# A nanobody against a Flavobacteriaceae cyclase

A phenylalanine on a loop near the C-terminus was the landmark of this site on a Flavobacteriaceae cyclase, and the starting nanobody gathered side chains from both its framework and its CDRs around that ring. All structures and effects on binding described here were computed by a prediction model, and none was measured.

Target sequence: MTLFFNARYPYIDINSGGSINGYINAVKSGLMVVDNDTKIIPGHGNLSNKAEYLTFLNMLETVKAAVLKEIENGKTEDEVSENTSLTKTYDDLGYGDHFINSKKMRRTVYQSLKN

Starting nanobody: EVQLVESGGGLVQPGGSLRLSCTTSTSGLTVLITGWYRQAPGKQRELVASINNYGDTNYADSMKGRFTISRDNARNTVFLEMNNLTTEDTAVYYCNALVRIFLGLQADYWGQGTQVTVSS

A model of the two together, with the target as the first chain:
């Protein structure tokens, strides 16, 4: 059984008070704890490293910024969820080929930012 | 550790039905989403259906109306009911669980897969 950190869109539990900003803060906190000598993933033969954490953070920040710009331009939740350009870079890398697809990622980030 | 045990695959005639089961056991880790992927020979693995810890379901468009995902929380088991099967549903079906393990870190755990073969 293989564990990989994060070439996927995450589950963000809006119903329990989760948010894109809270998730970003959690990842930043993890980056501060998982310094070069830290082993992170139980049962994983190949340990996720700081670079993978940073790549994941960059994805979150990029998608957040793209959705926020659409909100500032008056776009609706449906318009954002259908606008594939907002996530295309990471969609092309396969991030949406998991439980949280690209449309759901865009919608969740919108919902979190409109809170 | 996290273990996923699948059952329910097999050989069925076109138009038939099967029910897949996936039982998860964890060492106190939170399971966020459980579901199934499938992989047919020569094809990429694809999501079939998923269910989150609130019971919200998601289906691939090609499965809608024929497949139903459900969960029994008391038994930590997720079911996939597959109806009106065709030869195009022949694949290995993999259970997958998304688990929260650390600050912002989510990881997939996979079952070994169960073969579904639809043949006349």
């Amino acid at each position: 059984m293989t564990l990989f950190f994060n070439a996927r869109y995450p589950y963000i539990d809006i119903n329990s008070g989760g948010s894109i900003n809270g998730y970003i803060n959690a990842v930043k906190s993890g980056l501060m704890v998982v310094d070069n000598d830290t082993k992170i993933i139980p049962g994983h033969g190949n340990l996720s490293n700081k670079a993978e954490y940073l790549t994941f953070l960059n994805m979150l920040e990029t998608v957040k910024a793209a959705v926020l710009k659409e909100i500032e331009n008056g776009k609706t939740e449906d318009e954002v969820s259908e606008n594939t350009s907002l996530t295309k870079t990471y969609d092309d890398l396969g991030y949406g080929d998991h439980f949280i697809n690209s449309k759901k990622m865009r919608r969740t980030v919108y919902q979190s930012l409109k809170n | 550790e996290v273990q996923l045990v699948e059952s329910g695959g097999g050989l069925v005639q076109p138009g038939g039905s099967l029910r897949l089961s996936c039982t998860t056991s964890t060492s106190g880790l939170t399971v966020l989403i459980t579901g199934w992927y499938r992989q047919a020979p020569g094809k990429q693995r694809e999501l079939v259906a998923s269910i989150n810890n609130y019971g919200d379901t998601n289906y691939a468009d090609s499965m809608k109306g024929r497949f139903t995902i459900s969960r029994d929380n008391a038994r930590n088991t997720v079911f996939l009911e597959m109806n009106n099967l065709t030869t195009e549903d022949t694949a290995v079906y993999y259970c997958n669980a998304l688990v929260r393990i650390f600050l912002g870190l989510q990881a997939d755990y996979w079952g070994q897969g169960t073969q579904v073969t639809v043949s006349s």

Numbering runs sequentially along each chain, without an antibody scheme. The ring was target Phe99, surrounded by binder Ile33, Tyr37, Leu47, Ser50, Asn96 and Leu98. CDR1 and CDR2 met the target loop carrying Tyr11, Asp13 and Ser16, while CDR3 reached toward the helix carrying target Tyr23. Each mutant was built on the current lead, initially this starting design, and compared with it.

## The Tyr11 loop and its neighbors

With L32M and Y54F, the complex was predicted to be looser than with the current lead. Binder Met32 lay against target Tyr11 as leucine had, but Phe54 lacked the hydroxyl of Tyr54 and lost its hydrogen bonds to target Asp13 and Ser16. That seemed the likelier cost, although binder Leu98 also left target Arg8.

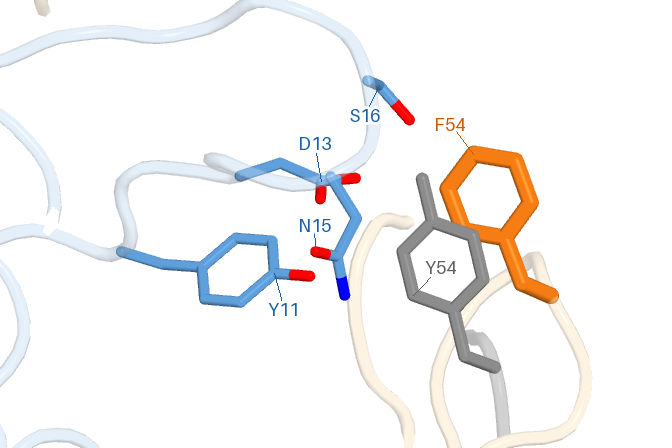
Y54F beside target Tyr11, Asp13 and Ser16, with the old side chain gray, the new one orange and target residues blue. The close-ups each come from a single predicted structure, whose polar contacts are dashed; only those that persist from model to model count as bonds in the text.

What Q106F did was sharply reduce predicted binding, leaving no reliable pose. Binder Gln106 had nestled among target Pro10, Tyr11 and Tyr23, hydrogen bonding to the Tyr11 backbone and to Tyr23. A bulky ring with no polar atoms presumably could not stand in for its amide.

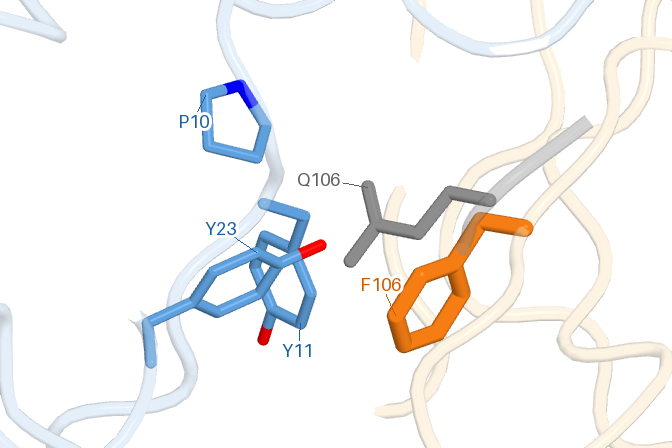
Q106F, laid onto the earlier design's pose, with target Pro10, Tyr11 and Tyr23.

Between the current lead and the N52W mutant, neither was the better predicted binder. Binder Asn52 had only grazed target Tyr11, whereas the indole reached Tyr11, Ile100 and Lys104, and binder Asn53 gained a hydrogen bond to Tyr11. Why this bought nothing was unclear, and the mutation was not kept.

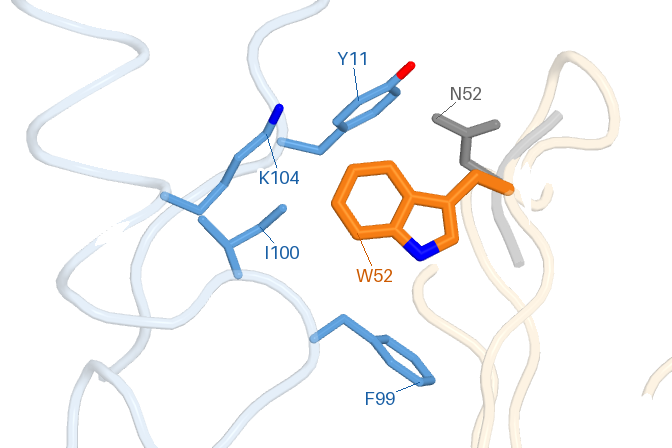
N52W with target Tyr11, Phe99, Ile100 and Lys104.

The binder bearing N53M, Y54L and L105W was expected to engage the target far less tightly, and could not be placed with confidence. Leucine could not supply the hydrogen bonds of binder Tyr54, and tryptophan may have been too large where binder Leu105 had touched target Phe5 and Ile41.

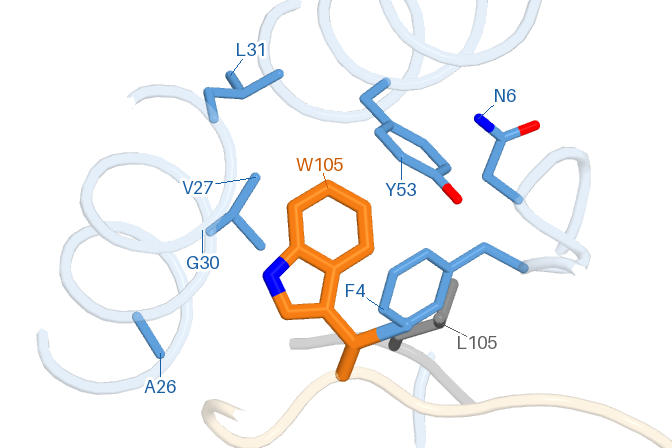
L105W with target Phe4, Ala26, Val27 and Tyr53.

With S50R and Y54N applied, predicted binding was roughly maintained, and the current lead stayed. Binder Asn54 kept the hydrogen bonds to target Asp13 and Ser16, suggesting that polarity mattered more there than a ring. Binder Arg50 still touched target Phe99, though framework Tyr37 and Leu47 lost their hold on it.

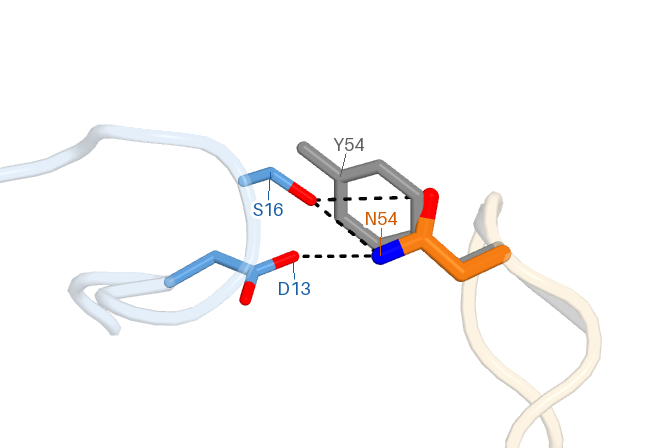
Y54N with target Asp13 and Ser16, the old binder laid onto the new pose.

## The CDR3 tip and the Tyr23 helix

The complex with L103P was predicted to be tighter, and this mutant became the current lead. Binder Leu103 had rested on target Ser29 and Gly30, while proline merely brushed Ala26 and Tyr53. The backbone hydrogen bond to target Tyr53 passed to binder Gly104, which let go of target Tyr23, and binder Asp108 gained one to target Asn6. The benefit probably came from reseating the loop.

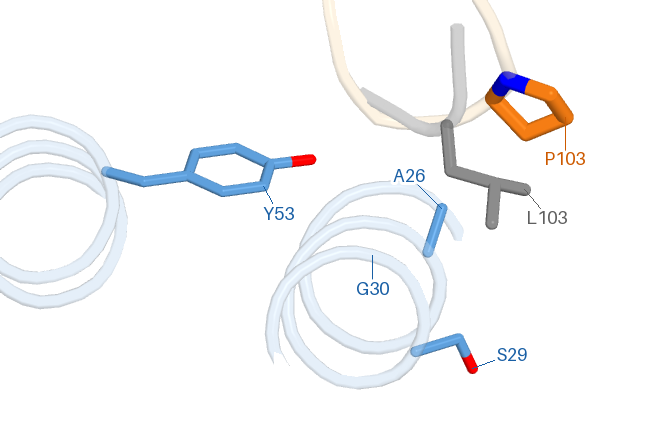
L103P with target Ala26, Ser29, Gly30 and Tyr53.

Together, T30K, Q106N and A107V greatly weakened modelled binding, and no dependable pose emerged. Binder Thr30 had made no lasting contact, and Ala107 had touched target Phe4. Asparagine kept the amide of binder Gln106 but may have been too short to reach the target Tyr11 backbone; the mutations could not be judged separately.

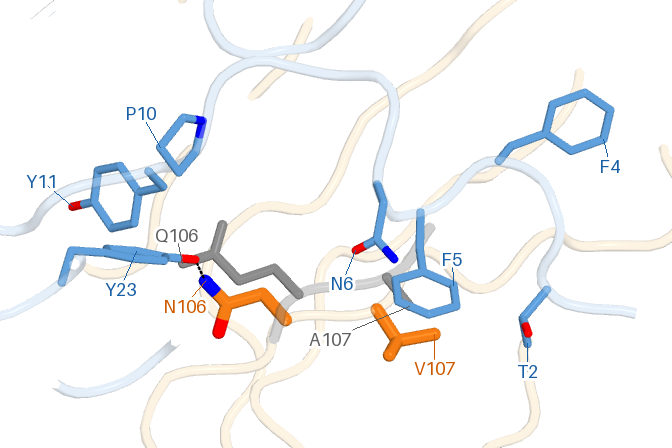
Q106N and A107V with target Phe4, Pro10, Tyr11 and Tyr23.

Against the L32A, N96A, L105I mutant, the current lead was the better predicted binder. Binder Ala32 still met target Tyr11, but Ala96 nearly lost target Phe99, and Ile105 moved from target Phe5 to Leu3, Phe4 and Tyr53. The recently gained hydrogen bonds to target Tyr53 and Asn6 disappeared, and regaining the one to Tyr23 apparently did not compensate.

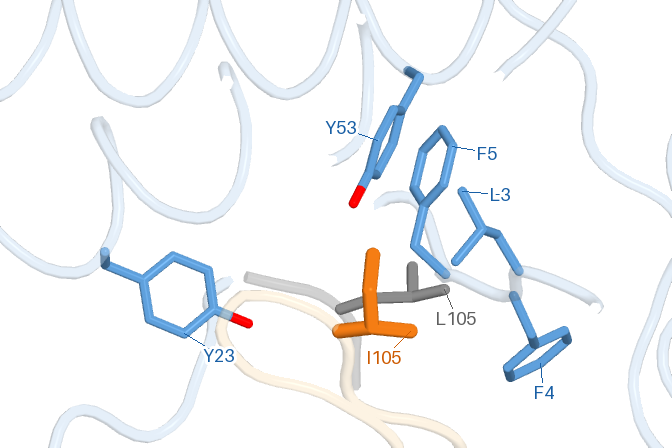
L105I with target Leu3, Phe4, Phe5 and Tyr53.

The binder bearing I33Y, N52I and G104V was predicted to hold the target much more weakly, with no credible pose. Binder Ile33 had bridged target Tyr11 and Phe99, and Gly104 had bonded through its backbone to target Tyr53. Valine might have strained that turn, though either accompanying mutation could have contributed.

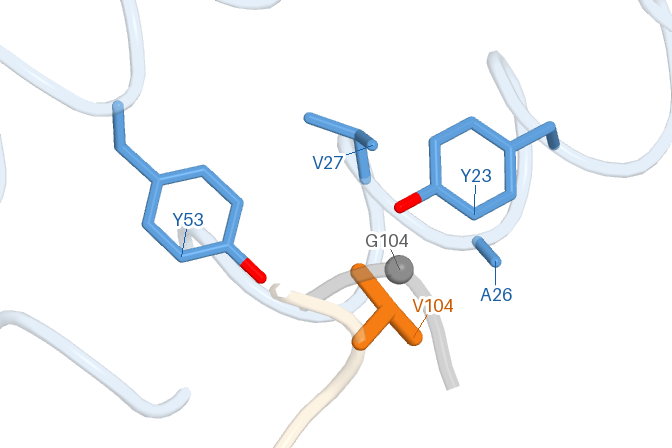
G104V with target Tyr23, Ala26, Val27 and Tyr53.

With T30K, D56E and P103G, predicted binding was enhanced, and all three were carried forward. Binder residues 30 and 56 stayed clear of the target, and Gly103 only skimmed target Ala26. However, binder Leu105 settled onto target Tyr23 and Ala26, and binder Asn53 bonded to target Tyr11, while contacts with target Arg8, Pro10 and Tyr53 were shed. A more flexible tip was a plausible cause, but was not tested alone.

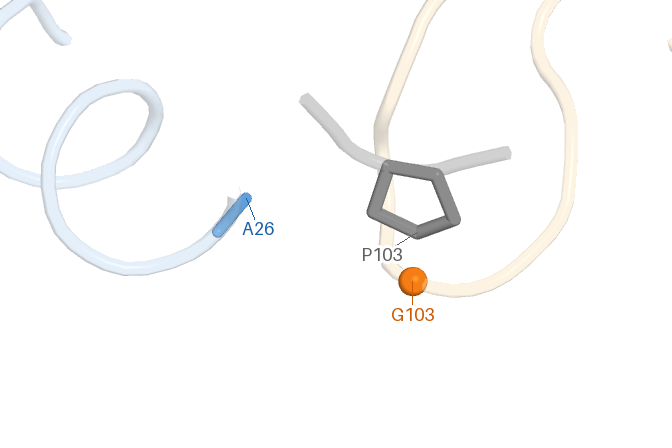
P103G beside target Ala26.

On this new lead, Q106F gave a far looser predicted complex, again without a trustworthy pose. Binder Gln106 had still been wedged against target Tyr11 and Tyr23 and bonded to the Tyr11 backbone, so the need for a slender polar side chain seemed to have survived the loop's rearrangement.

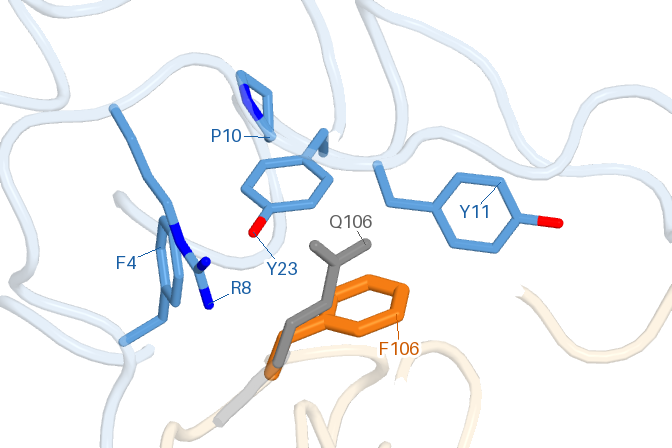
Q106F with target Arg8, Pro10, Tyr11 and Tyr23.

The effect of G35Y, G104L and L105Y was a steep fall in expected binding, with the pose left undetermined. The binder's two glycines had sat just beside target Phe99 and Tyr23, respectively, and Leu105 had fitted against target Phe4, Tyr23, Ala26 and Val27. Enlarging all three probably crowded the interface.

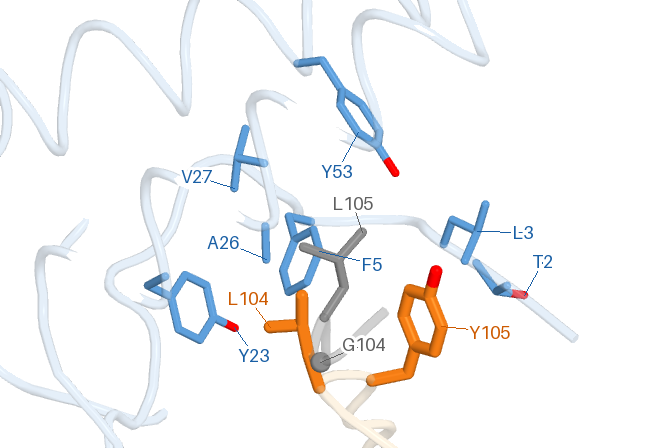
L105Y and G104L with target Tyr23, Ala26, Val27 and Tyr53.

## Around Phe99 and along the flanks

Of the current lead and the I33F, I101V mutant, the mutant was the better predicted binder and took its place. Binder Phe33 kept target Tyr11 and Phe99 and added Ile100, and binder Asn96 gained a hydrogen bond to target Arg8. Val101 gave up the contact isoleucine had made with target Phe4. Fuller packing among the aromatics was the likelier explanation, though the mutations came as a pair.

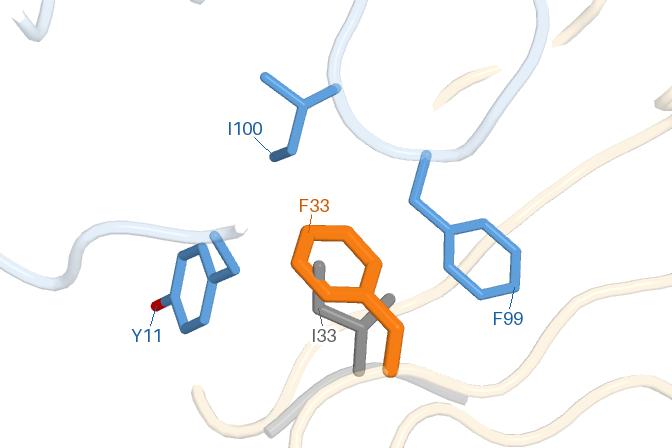
I33F with target Tyr11, Phe99 and Ile100.

The binder bearing L32Y, A107T and Y109N was modelled as engaging the target less tightly. Binder Tyr32 retained target Tyr11, Thr107 lost a glancing contact with target Leu3, and residue 109 was uninvolved before and after. Binder Tyr54 even regained target Ser16, so the contacts did not explain the decline.

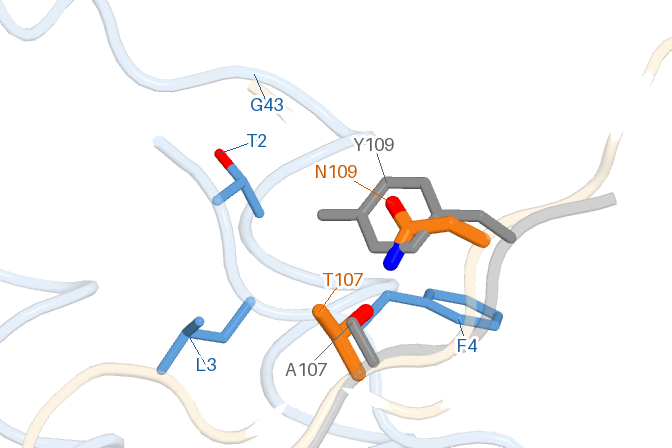
A107T and Y109N near target Thr2, Leu3 and Phe4.

With S50L, Y54V and F102H applied, predicted binding was greatly reduced, and the nanobody docked differently. Binder residue 50 left target Phe99 for Lys28 and Met32, Val54 lost target Asp13, and residue 102 remained out of contact. The new hydrophobic contacts apparently could not replace the original arrangement.

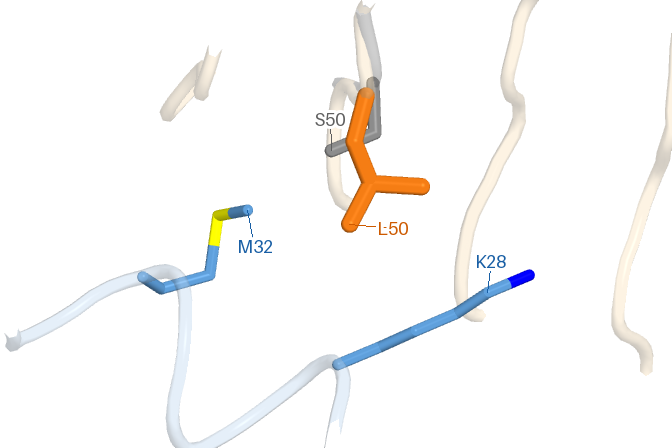
S50L with target Lys28 and Met32, the old binder laid onto the new pose.

The complex with S50D, Y54E and L105F was predicted to be much looser, and had no well-defined pose. These mutations put carboxylates where the binder had faced target Phe99 and Asp13, risking a buried charge and repulsion, respectively. They also put a ring where binder Leu105 had met target Tyr23, Ala26 and Val27.

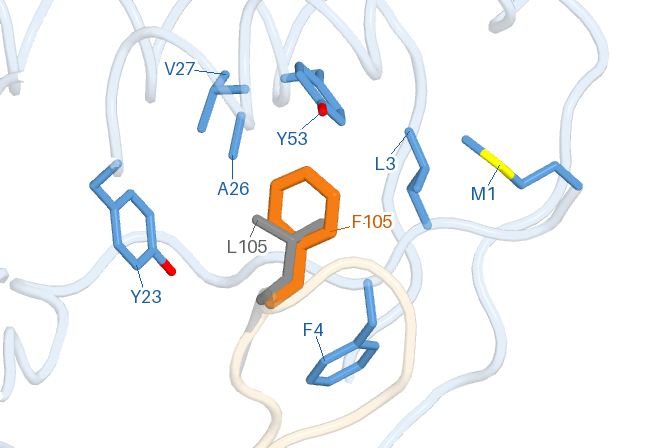
L105F with target Tyr23, Ala26, Val27 and Tyr53.

Y54F with L105Y cut predicted binding severely and shifted the pose. Binder Phe54 lost target Asp13. Binder Tyr105 bonded to the backbone of target Ala26 but no longer lay against Tyr23 or Val27, and hydrogen bonds from binder Asn53 and Gln106 to target Tyr11 and Tyr23, respectively, were lost. The ring seemed a poor match for leucine's niche.

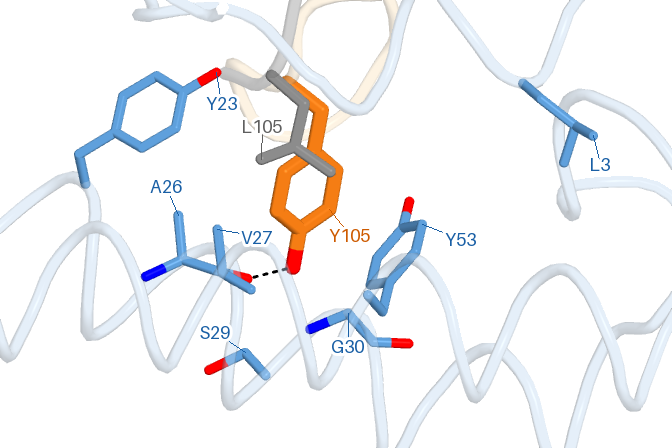
L105Y with target Tyr23, Ala26 and Val27.

Compared with the L98E, G103L mutant, the current lead was by far the better predicted binder. Binder Glu98 still touched target Phe99, but brought a charge against a nonpolar ring. The restored binder Leu103 returned to target Ser29, perhaps undoing the earlier gains at the tip, and binder Asn53 lost its bond to target Tyr11.

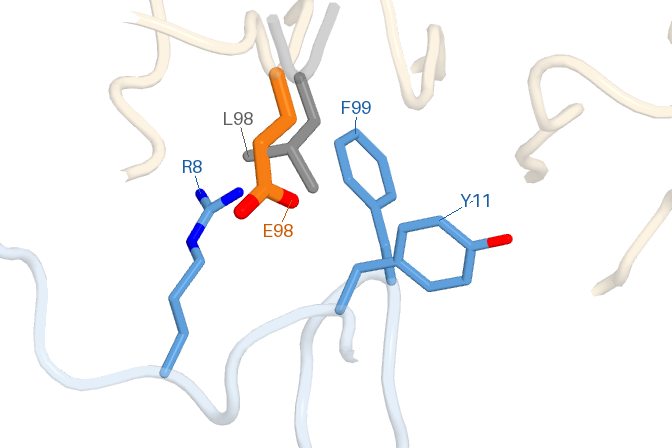
L98E with target Arg8, Tyr11 and Phe99.

The binder bearing T34M, G35M and N53Y was expected to engage the target far less tightly, and no convincing pose was found. Binder Thr34 and Gly35 had lain at the edge of target Phe99, where methionines may not have fitted, and tyrosine replaced the binder Asn53 amide that had bonded to target Tyr11.

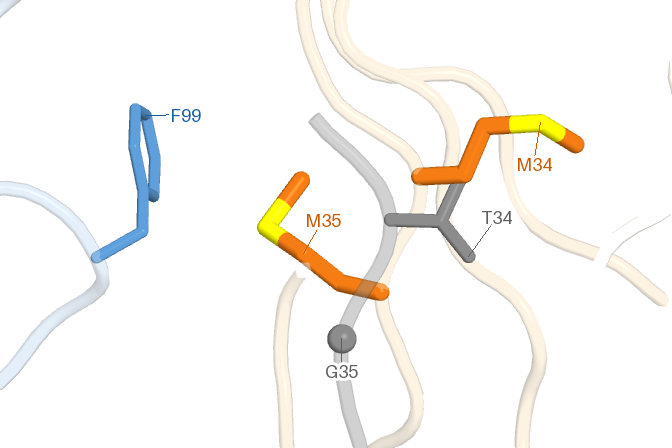
G35M and T34M beside target Phe99.

## The interface as a whole

The best design overall carried T30K, I33F, D56E, I101V and L103G, the glycine having arrived by way of proline. It was predicted to bind far better than the start, with a confidently modelled interface.

Final nanobody: EVQLVESGGGLVQPGGSLRLSCTTSTSGLKVLFTGWYRQAPGKQRELVASINNYGETNYADSMKGRFTISRDNARNTVFLEMNNLTTEDTAVYYCNALVRVFGGLQADYWGQGTQVTVSS

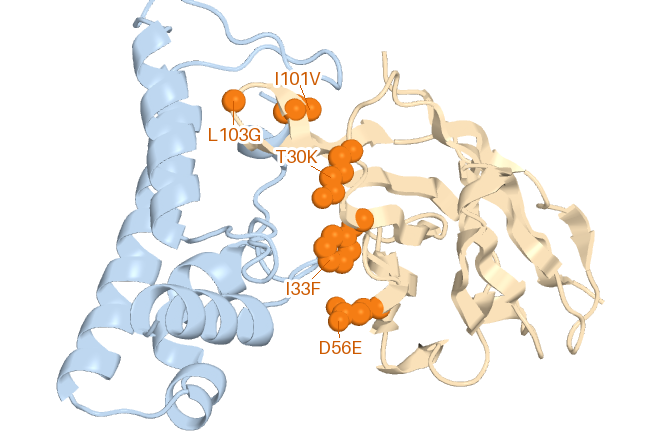
The final complex, with the target pale blue, the binder pale orange and side chains that differ from the start as orange spheres.

The predictions favored a largely nonpolar cradle for target Phe99, made from binder Phe33, Tyr37, Leu47, Ser50, Asn96 and Leu98, with Gly35 left small. Phe33 also spanned target Tyr11 and Ile100, and binder Leu32 and Asn53 helped hold Tyr11. At the polar rim, they favored a hydrogen-bond donor at binder position 54, tyrosine or possibly asparagine, facing target Asp13, along with binder Asp108 forming a salt bridge to target Arg8 and a hydrogen bond to Asn6.

In CDR3, the clearest predicted preference was for binder Gln106, against target Tyr11 and Tyr23, where phenylalanine alone was enough to lose the pose. Proline or glycine was favored over leucine at 103, followed by glycine at 104 and leucine at 105 against target Tyr23, Ala26 and Val27. On the more tentative evidence of combined mutations, the things to avoid were aromatics at binder position 105, bulk at 35 and 104, nonpolar or acidic side chains at 54, and carboxylates beside target Phe99.